User: The target is the polynucleotide kinase PNKP phosphatase domain-containing protein from Caudoviricetes.

Target sequence: MSEYDPLAGRTIVPKRTGVIVDIDGTLCDVTSIRHYVLVPEGVEKDFDSFHRESVHCPPHQQTLDYIRNAVEDGHDIIFVSARKEKWRQPTELFIGKHMTGLQWFGPFMRANGDVRKDFEVKRDIHTHLSRWWNIVGAIDDNPSIIALWEELGIPVEIVPGWSNEAAAAYIQGDQ

Starting binder: MEEKEEYIKFFKELAEEYEKDPEKAEKILEKYIEGKDSSTYIYLRLLSSLVKQKIPLPLAVSYFEEIFE

This is the structural model for those sequences.
């Protein structure tokens, strides 16, 4: 999309292109903290520790490469996460640590009282974002979110994060 | 209609505060969105994101007005 100055004496804003980037298992490599939430049947998941410790996790290089390619193609980088708003500060800290020198938007997150499934939350966010951006791509690791982007006709890059690493951990334990 | 005018007034005041004192503006936004529905939350977080990325105030206001109409 070529840019020109339609704003000389006007309030018209050209529609921009953007890509949607997930956090857990996508930007954030949660391998070292997955044990807090990937627990045996009957053991309570510890999402508080998971989210607090996430700031120390490394990023997935695949996701960093996707982001750099999207920036080179002229797309805005838009972070969308199903994390609850109470985790905004550590989430922003993690993004900022790995987006140094790059412009980004969000993160757009789940309201603390929103108990809907992750794909419902992200569908709603996408609907609102699509008023300002032409969403041309997404990157995510969650199968239900990948299915959402496919349903909406958005090309999705798949990170084999949670499911593949959980499977790898299982195989190691069965040796 | 009255809802639209209320949000436009809040939006203009919030955008001005972001230029003067961004930390205060963020606290005002966090308090205001507490308990609001998801469409209001998303619109106000969009505003915050646009202003933080130094999008000019008339453009940020234009985005907000478009959402309400």
């Amino acid at each position: 999309m070529s840019e020109y100055d339609p704003l000389a004496g006007r309030t018209i804003v050209p529609k921009r292109t953007g890509v949607i980037v997930d956090i857990d298992g996508t930007l954030c490599d949660v391998t070292s903290i997955r044990h807090y939430v990937l627990v045996p049947e009957g053991v309570e998941k510890d999402f508080d520790s998971f989210h607090r410790e996430s700031v120390h996790c490394p990023p997935h290089q695949q996701t960093l490469d996707y982001i750099r390619n999207a920036v080179e193609d002229g797309h805005d980088i838009i972070f969308v996460s199903a994390r609850k708003e109470k985790w905004r500060q550590p989430t922003e800290l993690f993004i900022g640590k790995h987006m140094t020198g790059l412009q980004w938007f969000g993160p757009f997150m789940r309201a603390n009282g929103d108990v809907r499934k992750d794909f419902e939350v992200k569908r709603d966010i996408h609907t609102h974002l699509s008023r300002w951006w032409n969403i041309v791509g997404a990157i995510d690791d969650n199968p239900s979110i990948i299915a959402l982007w496919e349903e909406l006709g958005i090309p999705v890059e798949i990170v084999p994060g949670w499911s593949n690493e959980a499977a790898a951990a299982y195989i190691q334990g069965d040796q | 209609m009255e809802e639209k005018e209320e949000y436009i007034k809040f939006f203009k005041e919030l955008a001005e505060e972001y230029e003067k004192d961004p930390e205060k503006a963020e606290k005002i936004l966090e308090k205001y969105i507490e308990g609001k529905d998801s469409s209001t939350y998303i619109y106000l977080r969009l505003l915050s994101s646009l202003v933080k990325q130094k999008i000019p105030l008339p453009l940020a206001v234009s985005y907000f007005e478009e959402i309400f109409e």

Nothing here is measured; all structures and binding effects are predictions.

Is the target expected to be bound less tightly after binder mutations S38N, R45W, S49L and Y63W?

Expert: Yes, far less tightly, with no reliable pose. Originally, the binder's third helix hydrogen-bonds through S38 to target D124 and through S49 to the G106 backbone, while R45 forms a salt bridge with target E85. On the fourth helix, Y63 rests against target W132. Bulkier replacements may crowd these sites.

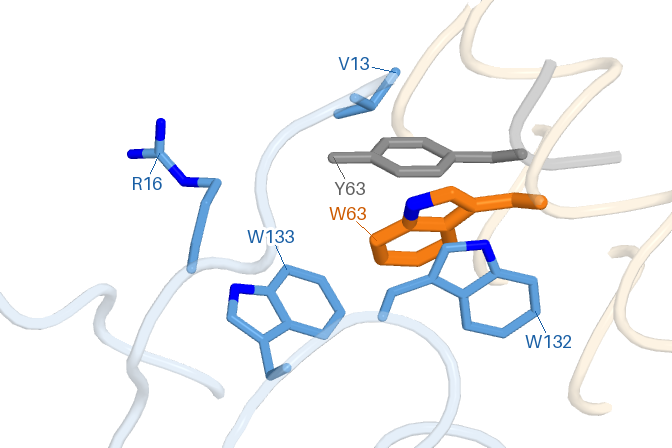
Y63W near target R16, W132 and W133, with the old side chain gray, the new orange and target residues blue. These views use one predicted model apiece and draw its polar contacts as dashes; the text follows the consensus of the predictions, so the two can differ.

User: What's the likely effect of S38R, R45E, L46Q and L50W?

Expert: Likely a large loss in binding, and the placement is uncertain. R45E puts a negative charge where target E85 had a positive partner. L46Q makes polar a leucine that lies against target F108, W132 and W133. Either could hurt, but neither is isolated.

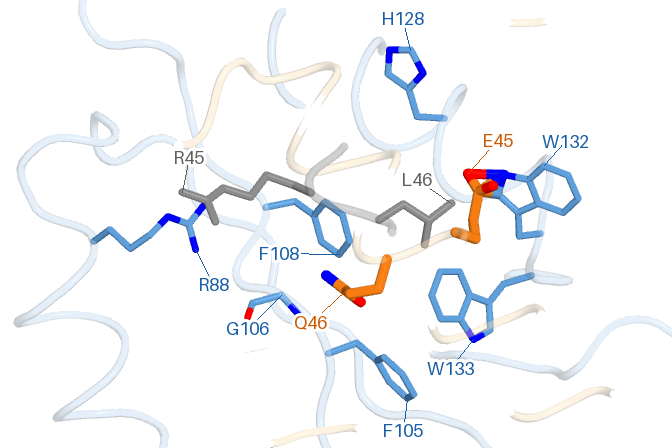
L46Q and R45E near target R88, F108, W132 and W133.

User: Do R45A, L46M, L59R and E66D improve predicted binding?

Expert: No, it gets much worse, without a dependable pose. Alanine cannot supply R45's salt bridge or match its packing against target R88 and F108. L59R also adds charge where leucine touched target L7. The individual effects remain unclear.

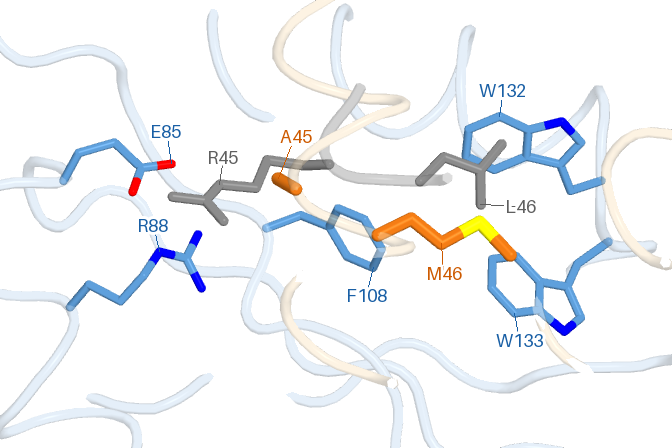
L46M and R45A near target E85, F108 and W133.

User: Is Y63V a predicted improvement or a regression?

Expert: An improvement, and it becomes the baseline. Valine keeps the contact with target W132, and its backbone hydrogen-bonds to R131. Binder S39 gains a hydrogen bond to target H128, and binder E66 a salt bridge with R131. The smaller side chain may let the fourth helix settle closer.

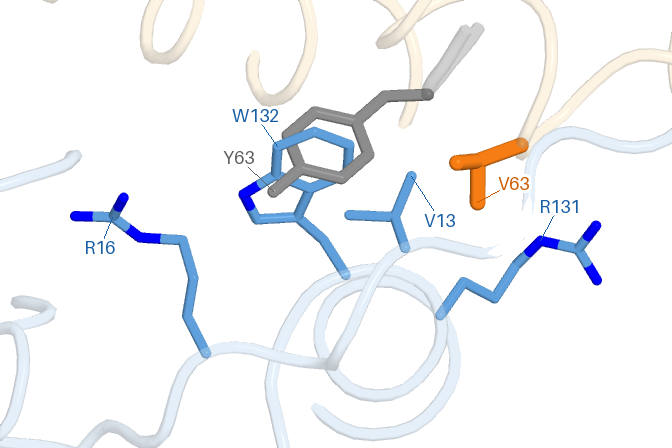
Y63V near target R131 and W132.

User: Are V63E and F64Y predicted to favour binding?

Expert: No, they are unfavourable. The pose shifts, E63 only grazes target W132, and Y64 loses phenylalanine's packing against R131. Binder E66 loses its salt bridge too. Binder Y43 and L46 pick up W132, apparently without compensating. Added polarity may suit this patch poorly.

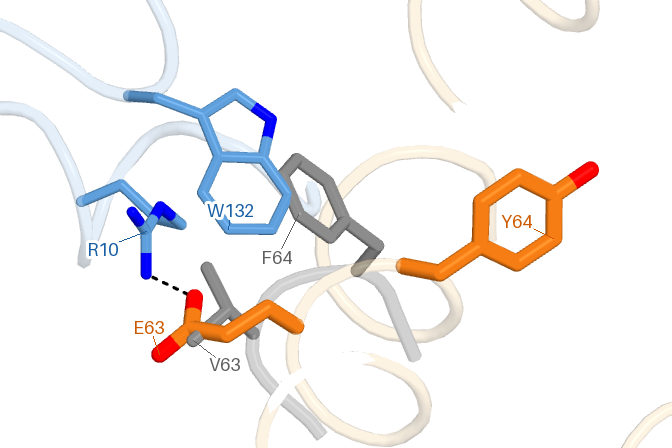
V63E and F64Y with target R10 and W132.

User: Does the model expect looser binding after Y43F?

Expert: Yes, looser. Tyrosine only brushes target H128, whereas phenylalanine packs against W132 in a shifted pose. That new contact doesn't explain the loss, though the shift may.

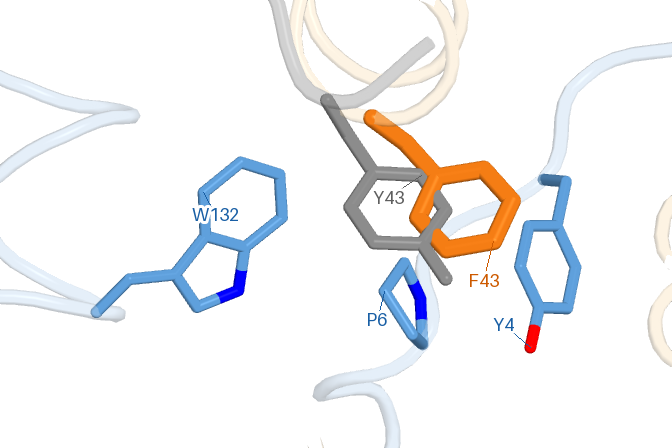
Y43F with target Y4, P6 and W132.

User: What are L50W, L59W, F64R and E66W likely to do?

Expert: Likely weaken binding greatly. W50 keeps leucine's partners, target F105 and W132, but the pose moves and the fourth helix gives up contacts: position 59 leaves W132, and 64 and 66 leave R131. Arginine at 64 may be repelled by R131, and tryptophan at 66 cannot form a salt bridge.

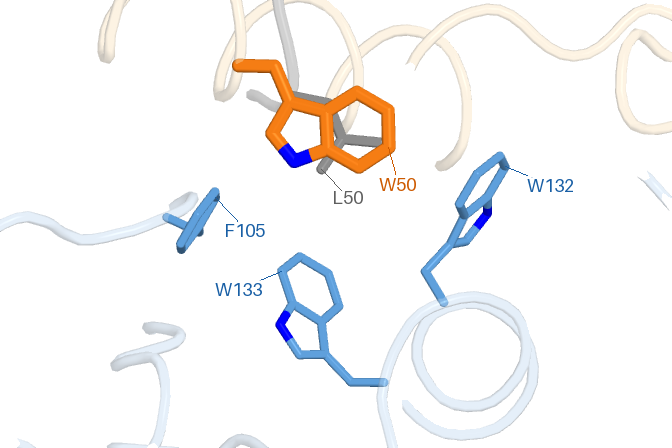
L50W near target F105, W132 and W133.

User: Do E30Q, I55M, V63L and E66Q raise predicted affinity?

Expert: No, they lower it. Neutral Q66 loses the salt bridge to target R131. L63 loses the backbone bond there and scarcely reaches W132, although binder L46 and I67 now pack on it. M55 loses a faint W132 contact, and position 30 stays off the interface. Weaker anchoring at R131 is a plausible cause.

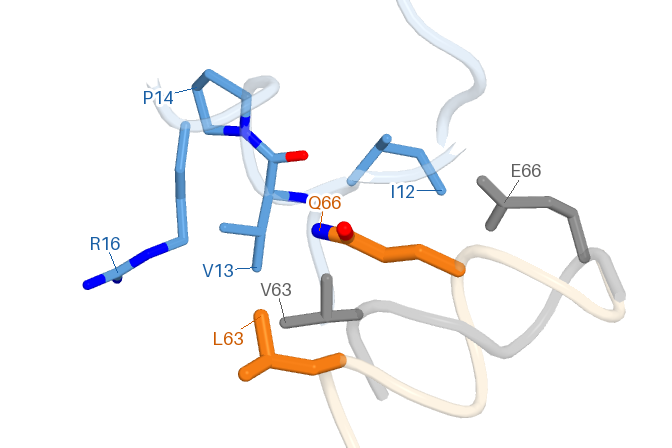
E66Q and V63L with target V13, P14 and R16.

User: Against the baseline, is the variant with I55V and V63E a step forward or back?

Expert: A predicted step back. E63 trades target R131 and W132 for a salt bridge with R16, and V55 skims Q103 in the shifted pose. New hydrogen bonds form, but binder I42, L50 and Q53 lose packing on target D124, W132 and F105, respectively. The new polar contacts seemingly cannot replace that fit.

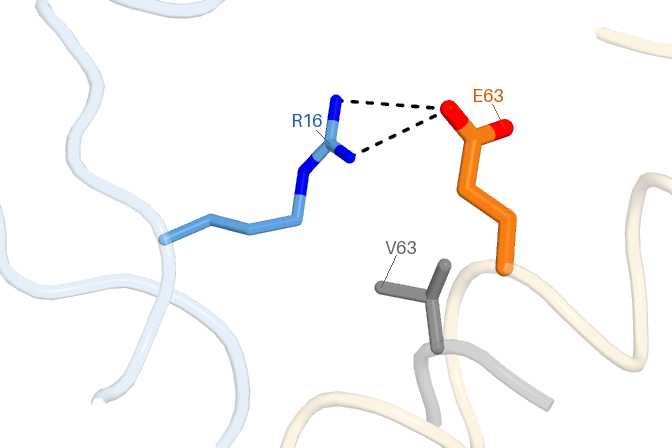
V63E with target R16.

User: Would S38R, Y41K, L59F and A60Y be favourable?

Expert: No, they are predicted to be strongly unfavourable, and no trustworthy pose emerges. Binder Y41 hydrogen-bonds to target E85 and packs on E85 and A111; lysine could pair with the acid but lacks the ring. The larger residues at 59 and 60 may also crowd target W132.

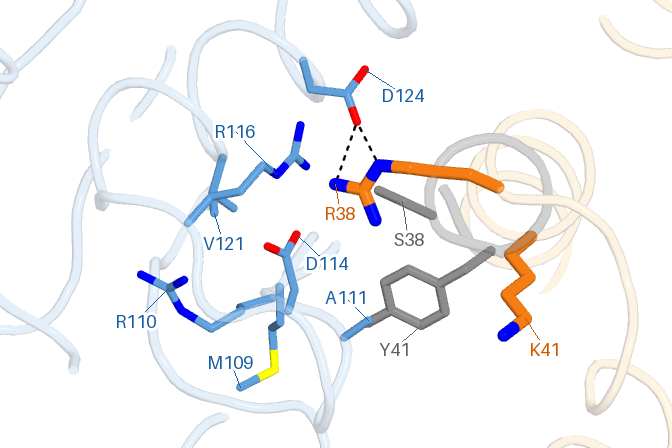
S38R and Y41K near target A111, R116 and D124.

User: Is a weaker hold expected after E30D, Y41R, I42N and S49Y?

Expert: Yes, much weaker, with the pose unresolved. Binder I42 nestles against target D124, I125 and H128, where polar asparagine probably fits less well. Y41 again loses its ring, and tyrosine at 49 may be too large beside the target's G106 backbone. No single cause is established.

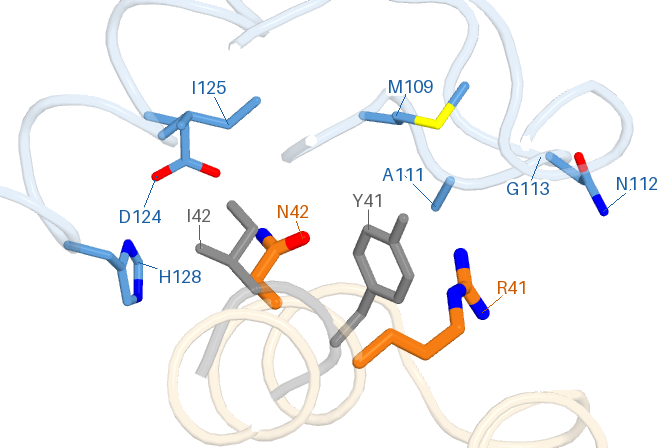
I42N and Y41R near target A111, D124, I125 and H128.

User: What's the likely result of E26R, I42V, R45E and V63R?

Expert: Likely a steep drop in binding, with no clear pose. Like charges could meet in several places: binder R26 near target R88, E45 near target E85, and R63 near target R131. I42V also trims a packing side chain.

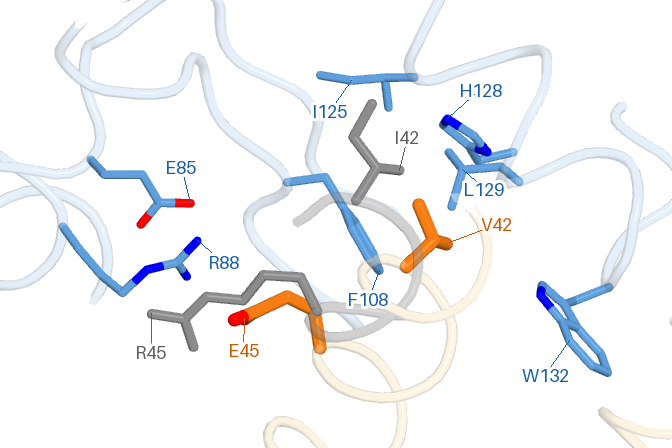
R45E and I42V near target E85, R88, I125 and H128.

User: Does L46E make the binder bind better?

Expert: No, predicted binding is far worse, and the model cannot place the binder reliably. Leucine sits against the rings of target F108 and W133. Burying a charge there is probably costly, and this mutation alone accounts for the loss.

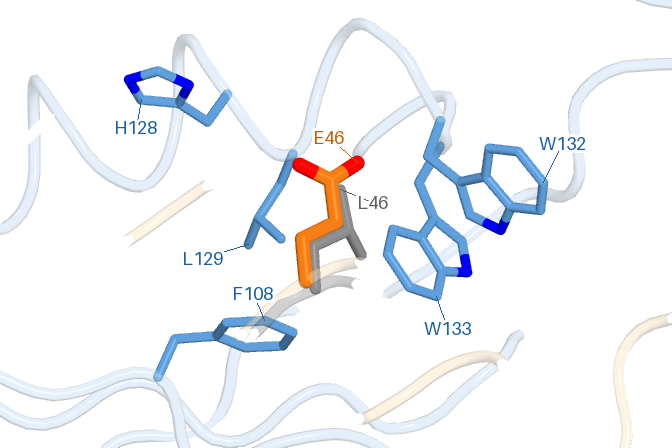
L46E near target F108, W132 and W133.

User: Are Q53N and L59M an advance or a setback?

Expert: A predicted advance, and both enter the baseline. N53 keeps glutamine's packing on target Q103 and F105 and adds hydrogen bonds to Q103 and the W104 backbone. M59 only brushes target L7 and W132, where leucine packed on W132. The shorter amide may fit this loop better, though the mutations aren't separated.

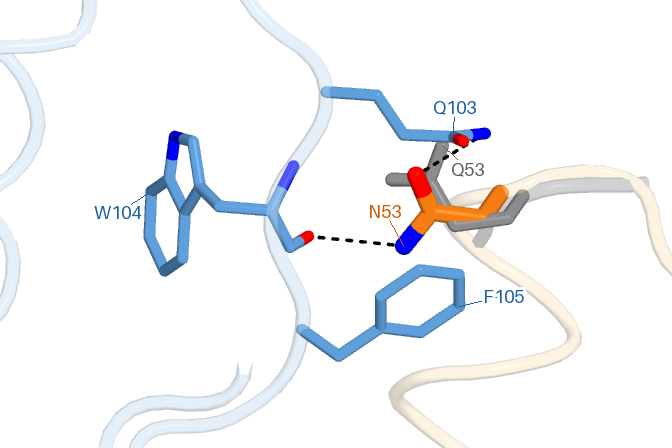
Q53N near target Q103, W104 and F105.

User: Is R45Y expected to help binding?

Expert: No, it is very unfavourable. Tyrosine hydrogen-bonds to target E85 and packs on E85 and R88, but loses the salt bridge and the F108 contact. Binder N53 also loses its bond to target Q103, and I55 its packing on W132. Arginine's charge and reach seem to outweigh any repulsion from R88.

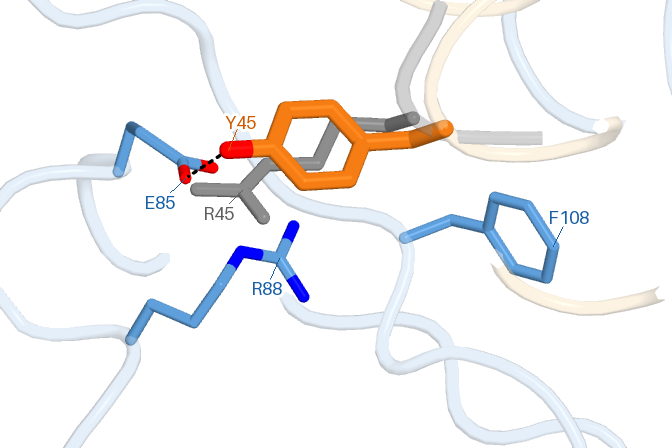
R45Y near target E85, R88 and F108.

User: Is predicted binding looser after E2S, Y18F, Y43F and A60V?

Expert: No, tighter, so all are kept. V60 packs against target W132, which alanine hardly reached, and binder S49 gains contact with F108. Positions 2 and 18 stay off the interface, and F43, like tyrosine, only grazes H128. Since Y43F alone was unfavourable earlier, A60V is the likeliest contributor, though it isn't isolated.

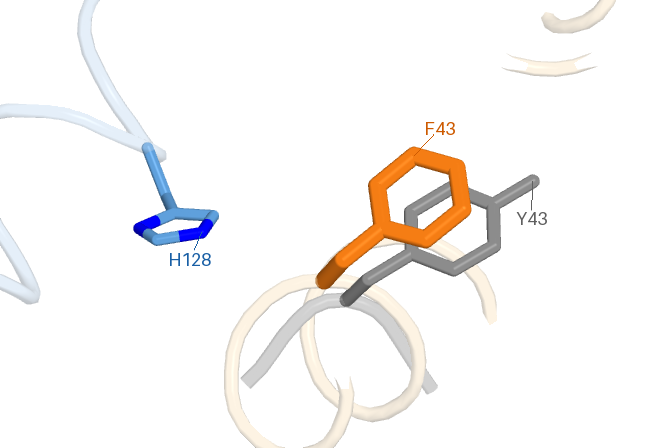
Y43F near target H128.

User: Which design is best overall, and what does this target want?

Expert: That last variant, predicted to bind far better than the start and with a confident interface. It carries E2S, Y18F, Y43F, Q53N, L59M, A60V and Y63V.

Final sequence: MSEKEEYIKFFKELAEEFEKDPEKAEKILEKYIEGKDSSTYIFLRLLSSLVKNKIPLPMVVSVFEEIFE

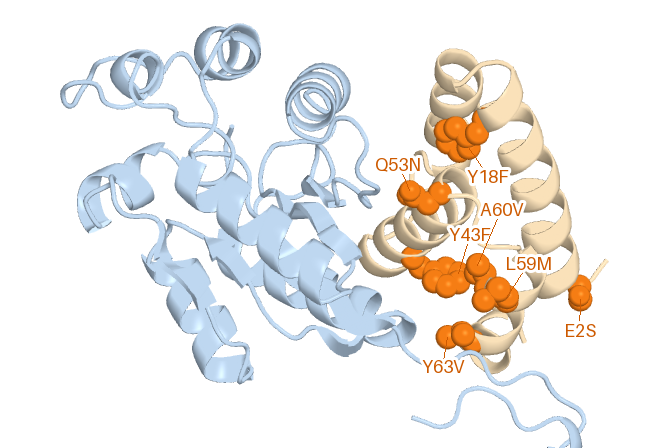
The final complex, with the target pale blue, the binder pale orange and mutated side chains as orange spheres.

On the binder's third helix, the predictions favour arginine at 45 for target E85 and leucine at 46 for F108 and W133, both backed by single mutations. The best design also has Y41 at target E85, I42 against I125 and H128, L50 against F105 and W132, and small polar S49 and N53 bonding to the Q103–G106 loop. Binder E26 and K52 pair with target R88 and E92.

On the fourth helix, they favour compact valine at 63, and probably 60, against target W132, with F64 packing on R131 and W132. They disfavour a charge at 46 and losing arginine at 45. On less direct evidence, avoid charged or bulky residues at 63 and new contacts that pull the binder off the target's aromatic patch.